Designing a minibinder against an M67 family metallopeptidase

A tyrosine stands on a loop of the target, next to a glutamate and near a helix rich in arginine and lysine. The target is an M67 family metallopeptidase from a Rhodospirillaceae bacterium, possibly just one domain of it, and the binder has 80 residues. Every structure and binding outcome here is computed, and none is measured.

Target sequence: MPADQRTAIAAHVEADYPSEACGLLLGQRRNDRVLISQAVASANVSDQPHHRFEIDPVLRLRLQKAAREGGAAILGHYHSHPNGAARPSATDRAGIYEPDLVWLIAAVKDGSLLEIAAYTPWADGDGFDEVELSENLGTTK

Starting binder: QEVKMKLEIKGNIATLKAAVKSKEQAAEAIDIGQTILYVLPHKYPGITKKLFARLMRMIEAEAKKSIKTGIFNIKLPLKQ

Modelled complex:
């Protein structure tokens, strides 16, 4: 993932603290790697934004149409945990409806980003594997 | 050029209807239908992960048929 996109995620999750920030990850799949090229911030449209995230469906539709027209594909999403834990919650596990998508979870504590961790859901949607997140278009899973 | 998707929810059935006049409009119907499906589990907990996957396939199949029929018209059950 490019450093400027990591910086954009950091700015977003810190600005939205103590609400969960969220957004979509764009890029391409090459071989067995997920190559994230862009992070696109979303409004969190949840009615409980301190504890849950919901991607804005208008943004999702716009980006999905752009992908069909030759743009970068939607590879996954990111969201923040304002409790400082970069691990999937029970709510996160209950929300796995697209097991092919990568999840980035940003731990935010006292308004500061602590870490970003990457996860891939299990095929059955019951859990996650943690995967490597690298800056130089390296490897996620 | 743009697809006008009509959504009606009665009970536990979401009905999606649109005219489809091209392959491009069939692809747009998929995008709109999938976007609607992505938000439905937040309000309809009867949509299990298994049902969700089936509904995704139903949307894609109806869009493919709509190229020949000219109409995207599908009923999505919101619980099993």

The binder's first helix lies along the target helix bearing Pro57, Arg60, Leu61, Gln64, Lys65 and Arg68. Its second helix meets the loop holding that tyrosine, Tyr97, and its neighbor Glu98. Each round mutates the running best, initially the starting binder, and is compared with it.

Binder Tyr38, in the first helix, rests against target Arg60 and Glu98. What would you expect from Y38R? Expect much stronger predicted binding, making this the running best. Arg38 keeps both contacts and forms a salt bridge with Glu98, despite lying near the positive Arg60, while binder Asp31 and Gln34 lose hydrogen bonds to target Gln64. The bridge may help, but so may removing the bulky ring.

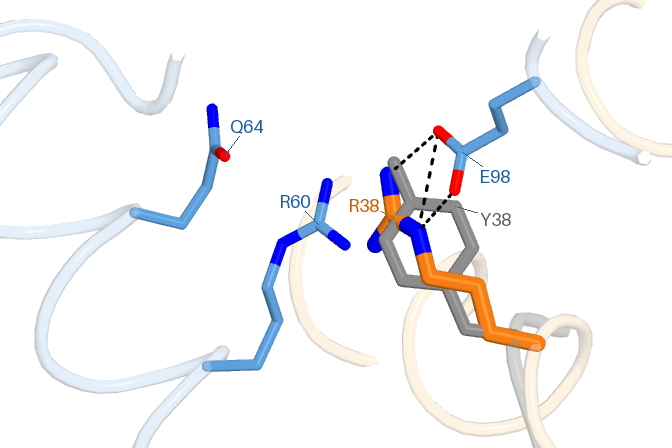
Y38R beside target Arg60, Gln64 and Glu98, with the old side chain gray, the new one orange and target residues blue. These views use one predicted model apiece and draw its polar contacts as dashes; the text goes by what most predictions agree on, which may be fewer bonds.

Binder Ala19 sits in a strand with no lasting target contact, while in the first helix Ala27 touches target Arg68 and Pro41 touches Tyr97. Is the A19P, A27V, P41R variant predicted to bind more strongly or weakly than the running best? More strongly, and all three mutations are carried forward. Each position keeps the partners it had, though binder Arg38 no longer lies against Glu98. Replacing a helical proline could help, but no single mutation can take the credit.

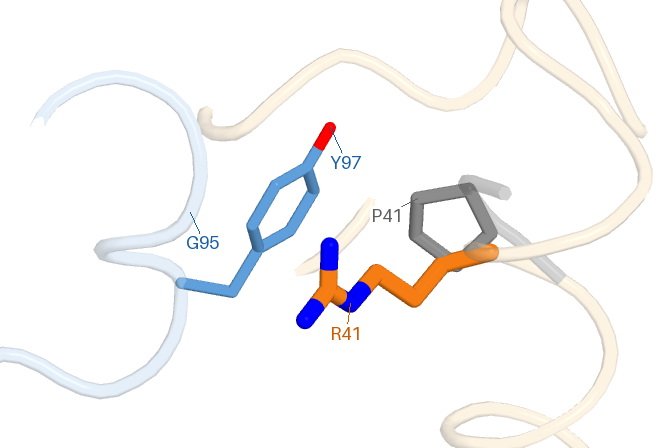
P41R beside target Gly95 and Tyr97.

Binder Asp31, in the first helix, touches target Gln64 and Arg68 and forms a salt bridge with the latter. Gain, loss or no change from D31T? A predicted loss. Thr31 contacts Leu61 and Gln64 and hydrogen-bonds to Arg68, but a neutral hydroxyl is probably a poor substitute for a carboxylate facing this positive helix.

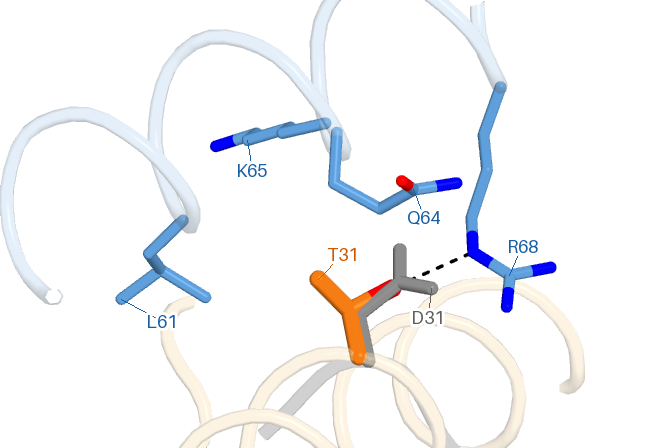
D31T beside target Leu61, Gln64, Lys65 and Arg68.

Binder Phe52, in the second helix, lies against target Tyr97 and Glu98. Is F52P bad news for predicted binding? Yes, very bad news. The binder can no longer be placed reliably on the target. Proline removes the aromatic surface and lacks the backbone hydrogen a helix needs, and either could be responsible.

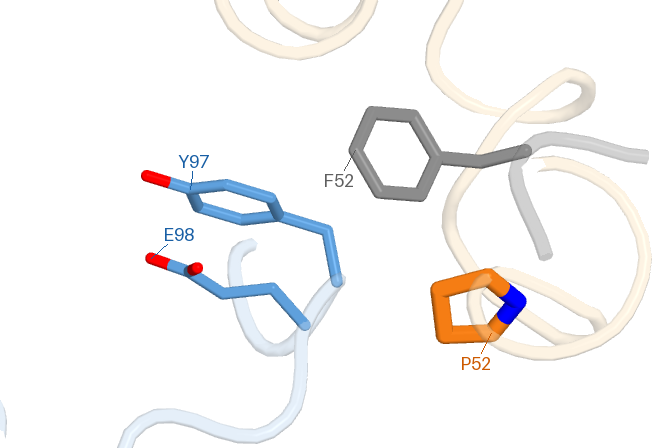
F52P beside target Tyr97 and Glu98.

Binder Arg38 touches target Arg60 and pairs with Glu98. How would you describe the predicted impact of R38I? Negligible, most likely, so arginine stays. Ile38 keeps the Arg60 contact without the salt bridge. Relief from the nearby like charge may offset that loss, and the bridge appears dispensable in this design.

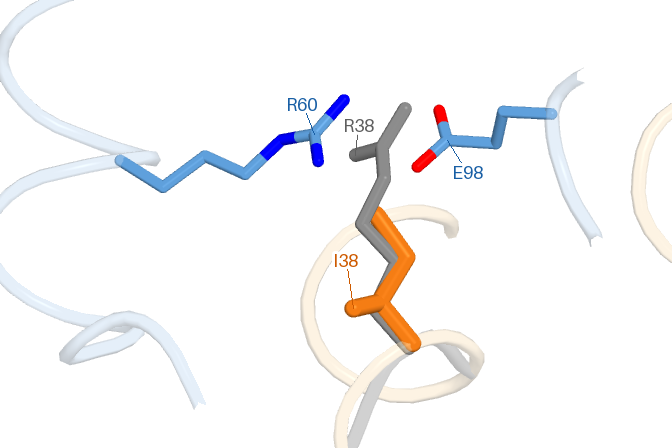
R38I beside target Arg60 and Glu98.

Along the binder's first helix, Asp31 meets target Gln64 and Arg68, Thr35 meets Pro57, and Arg41 meets Tyr97. What would you expect from D31F, T35L and R41P together? Expect far weaker predicted binding, with no dependable model of the complex. The variant drops an acid, enlarges two interface side chains and restores a helical proline, and these effects cannot be separated.

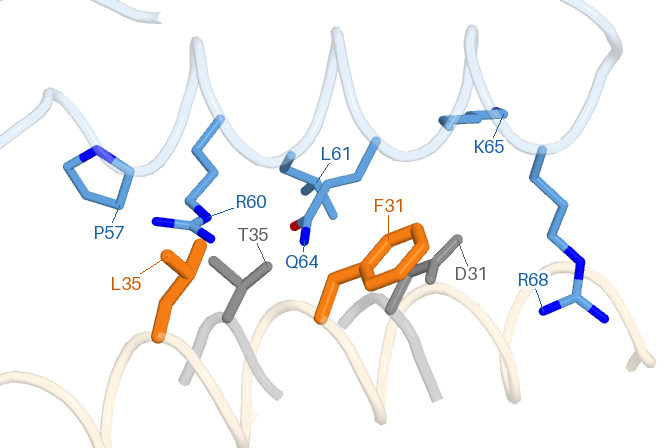
D31F and T35L beside target Pro57, Arg60, Leu61, Gln64, Lys65 and Arg68.

Binder Ile30, also in the first helix, only grazes target Arg68. Is I30Y predicted to be stronger or weaker than the running best? Neither, about on par, and it is not kept. Tyr30 also just brushes Arg68, suggesting a peripheral position. Binder Asp31 and Gln34 regain hydrogen bonds to Gln64, while Ile32 leaves target Leu61.

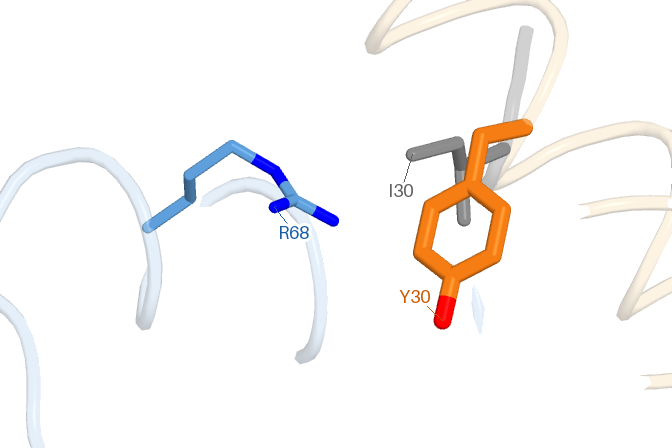
I30Y beside target Arg68.

Binder Glu60, in the second helix, has no persistent contact with the target. Gain, loss or no change from E60K? A predicted gain, and this becomes the running best. Lys60 makes no lasting contact either, but the first helix's contacts shift. Binder Glu28 now touches target Arg68, and Thr35 touches Arg60 and hydrogen-bonds to Gln64, while Asp31 lies less closely on Arg68 and Ile32 leaves Leu61. The effect seems indirect, and the contacts do not reveal its cause.

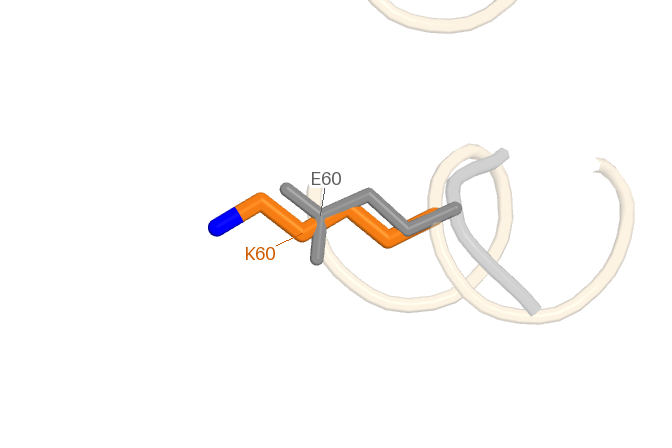
E60K, with no target residue near enough to be drawn.

Binder Glu28, in the first helix, lies against target Arg68 in a salt bridge. Is E28T bad news for predicted binding? Yes, it is. Thr28 has no stable target contact, and although binder Ile32 returns to Leu61, Thr35 loses Arg60, Leu61 and Gln64. Threonine is probably too short, and lacks the charge, to hold Arg68.

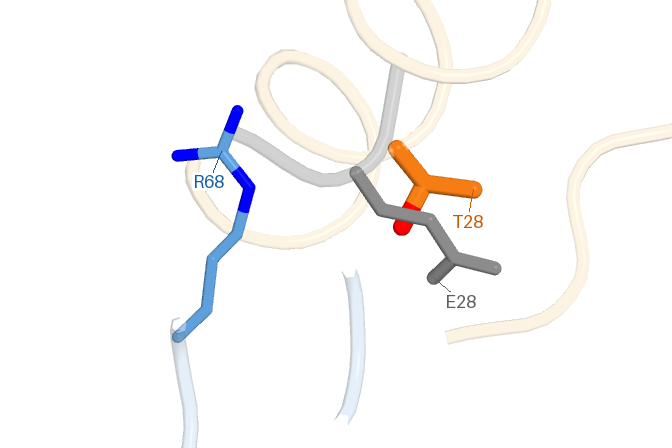
E28T beside target Arg68.

Binder Val27 touches target Arg68, His42 in the same helix touches Glu54, and Met56 in the second helix skims Glu98. How would you describe the predicted impact of V27L, H42R and M56K? Strongly negative, most likely. Arg42 and Lys56 form salt bridges with Glu54 and Glu98 respectively, yet Leu27 hardly reaches Arg68, binder Thr35 loses Arg60 and Gln64, and Lys49 loses Ala94. The new charge pairs may come at the expense of overall fit, though no one mutation can be blamed.

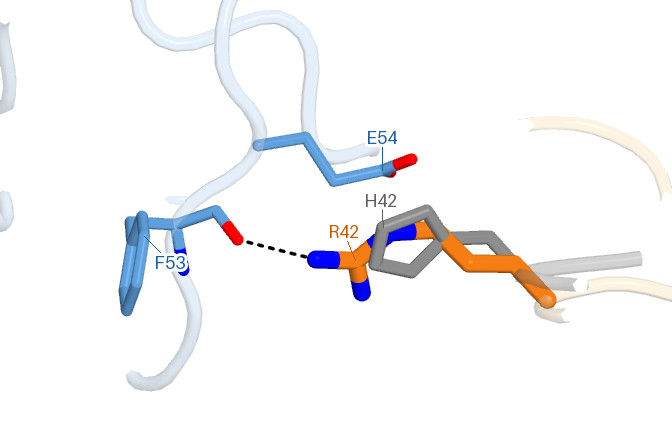
H42R beside target Phe53 and Glu54.

In the running best, binder Arg38 lies against target Arg60 and Glu98, with a salt bridge to the latter. What would you expect from R38K? Expect weaker predicted binding. Lys38 keeps the same contacts, including the bridge, while binder Thr35 loses Arg60. Positive charge alone seems insufficient, and side-chain shape may matter.

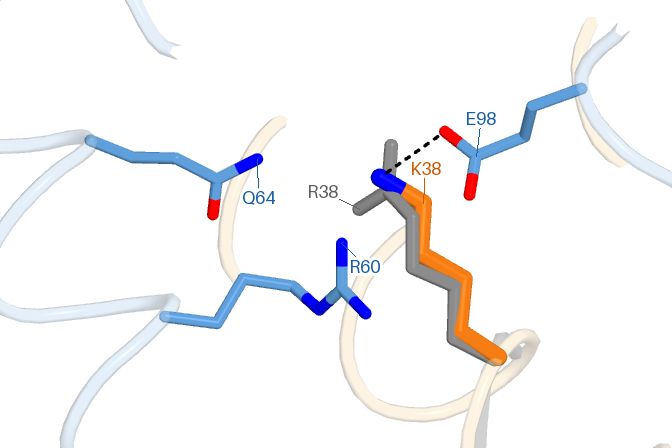
R38K beside target Arg60, Gln64 and Glu98.

Take the same binder Arg38, between target Arg60 and Glu98. Is R38L predicted to be stronger or weaker than the running best? Much weaker. Leu38 touches both without a salt bridge, binder Phe52 loses Glu98, and Gln34 gains hydrogen bonds to Arg60, Gln64 and Glu98. Since isoleucine was tolerated, albeit before E60K, the missing bridge is an incomplete explanation, and the contacts leave the difference unresolved.

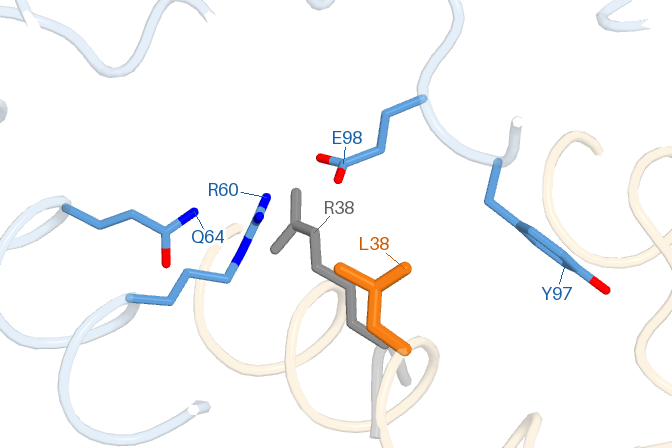
R38L beside target Arg60, Gln64, Tyr97 and Glu98.

Binder Glu2, in a loop at the start of the chain, makes glancing contact with target Lys65. Gain, loss or no change from E2D? No real change is predicted, so glutamate stays. Asp2 forms a salt bridge with Lys65, but such a pair on a presumably mobile, exposed end may be worth little.

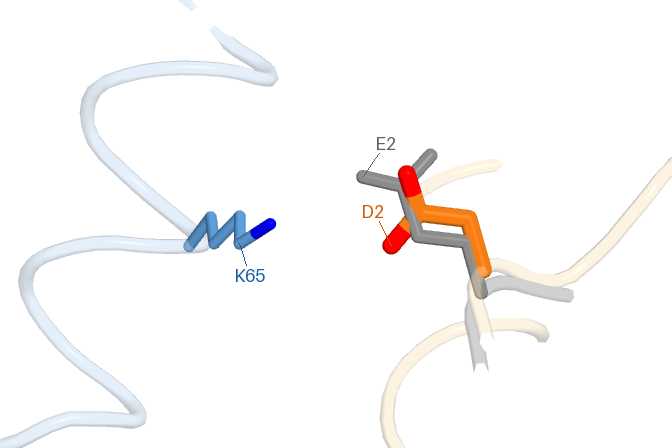
E2D beside target Lys65.

Binder Lys49, in the second helix, hydrogen-bonds to the backbone of target Arg93 and Gly125 and touches Ala94, Ile96 and Tyr97. Is K49H bad news for predicted binding? Yes, and by a large margin. His49 still touches Ile96 and Tyr97 but bonds to the backbone of Ala94 and Ile96 instead, and binder Glu28 lies less closely on Arg68. Lysine's reach and charged tip probably suit the original backbone oxygens better than a short ring does.

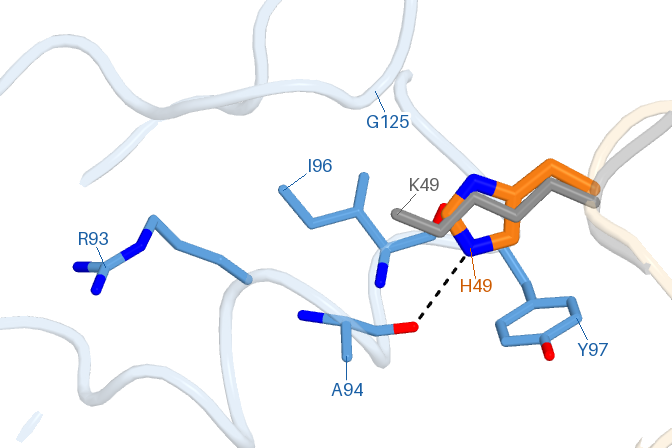
K49H beside target Arg93, Ala94, Ile96, Tyr97 and Gly125.

Binder Arg41 rests on target Tyr97. How would you describe the predicted impact of R41K? Negligible, most likely, and arginine is retained. Lys41 makes the same contact, plausibly because either long, positive side chain can lie along an aromatic ring.

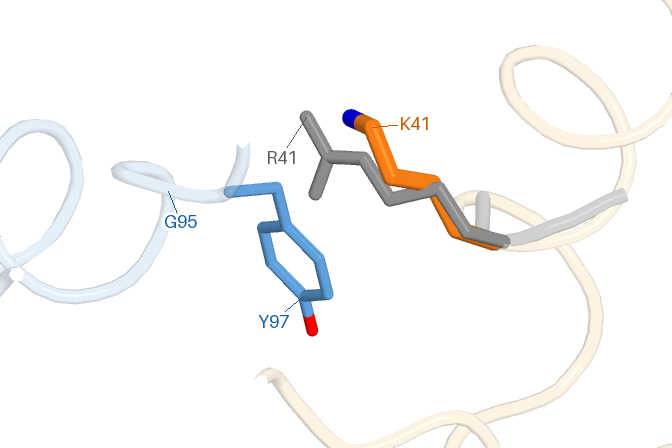
R41K beside target Gly95 and Tyr97.

Binder Asp31 touches target Gln64 and pairs with Arg68, Arg41 rests on Tyr97, and Met56 skims Glu98. What would you expect from D31E, R41Q and M56P? Expect much weaker predicted binding, with no trustworthy placement of the binder. Proline within the second helix is a suspect, but the longer acid and the lost positive charge could also contribute.

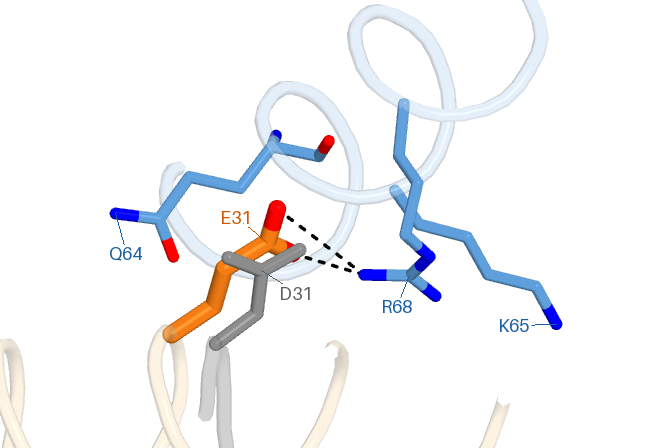
D31E beside target Gln64, Lys65 and Arg68.

In the binder's first helix, Val39 touches target Pro57 and His42 touches Glu54, while Met58 in the second has no regular target partner. Is the V39F, H42R, M58Q variant predicted to be stronger or weaker than the running best? Far weaker. Arg42 forms a salt bridge with Glu54 and a hydrogen bond to the Phe53 backbone, but Phe39 leaves Pro57 and only brushes Glu54. Gln58 stays out of contact, binder Thr35 loses Arg60, and Lys49 loses Ala94. Both variants containing H42R fare badly, but neither isolates it.

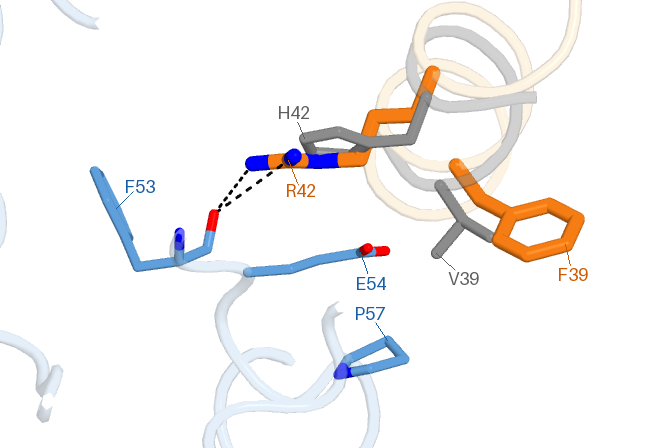
H42R and V39F beside target Phe53, Glu54 and Pro57.

Binder Lys75 sits in a strand, with no sustained target contact. Gain, loss or no change from K75E? Essentially no predicted change, and it is not adopted. Glu75 also stays clear of the target, which probably explains why reversing the charge matters so little.

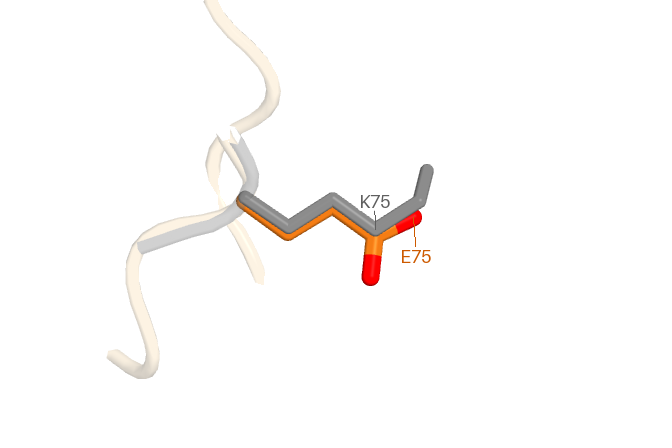
K75E, with no target residue near enough to be drawn.

Return to binder Arg41, lying on target Tyr97. Is R41M bad news for predicted binding? Yes, very bad news. Met41 still touches Tyr97, binder Ile32 regains Leu61, and Gln34 hydrogen-bonds to Gln64 and Glu98. With lysine tolerated and methionine not, positive charge looks important, perhaps through attraction to the aromatic ring.

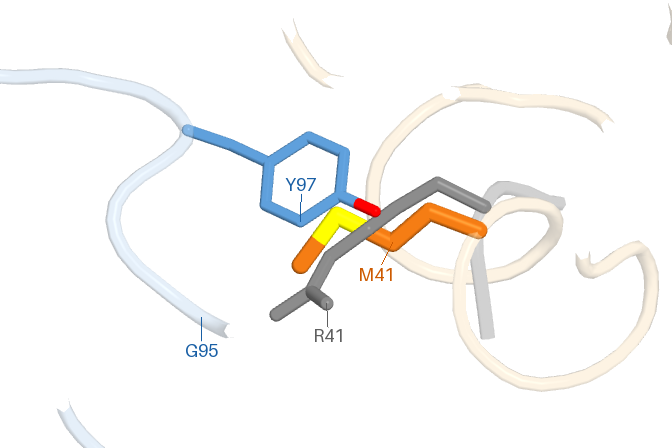
R41M beside target Gly95 and Tyr97.

The overall best is the design from round eight, carrying A19P, A27V, Y38R, P41R and E60K. It is predicted to bind far better than the starting binder, and its interface is modelled with confidence.

Final binder: QEVKMKLEIKGNIATLKAPVKSKEQAVEAIDIGQTILRVLRHKYPGITKKLFARLMRMIKAEAKKSIKTGIFNIKLPLKQ

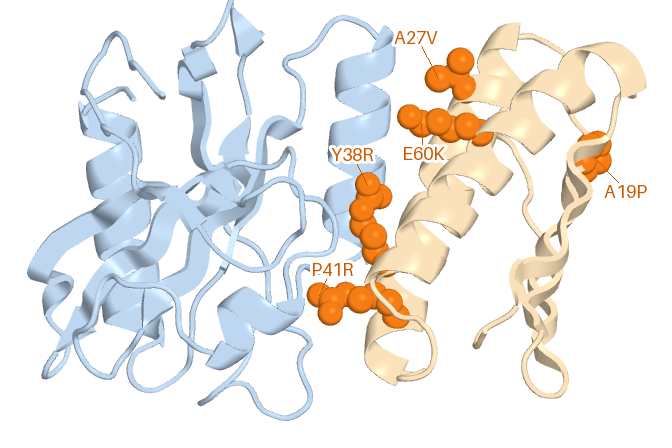
The whole final complex, with the target pale blue, the binder pale orange and side chains that differ from the start as orange spheres.

Along the target helix, the predictions favor acids at binder positions 28 and 31 facing Arg68. Binder Val27, Thr35 and Val39 complete this face, though none was tested alone. Between target Arg60 and Glu98 they favor arginine at binder position 38, with isoleucine comparable in an earlier design.

Around target Tyr97, they favor arginine or lysine at binder position 41, phenylalanine at 52, and lysine at 49 reaching the backbone of Arg93 and Gly125. Away from the interface, they prefer lysine to glutamate at binder position 60.

On the binder, the predictions argue against threonine at 28 or 31, tyrosine, lysine or leucine at 38, methionine at 41, histidine at 49 and proline in the second helix. They also discourage adding salt bridges for their own sake, since extra pairs with target Glu54, Lys65 or Glu98 do not reliably improve computed binding.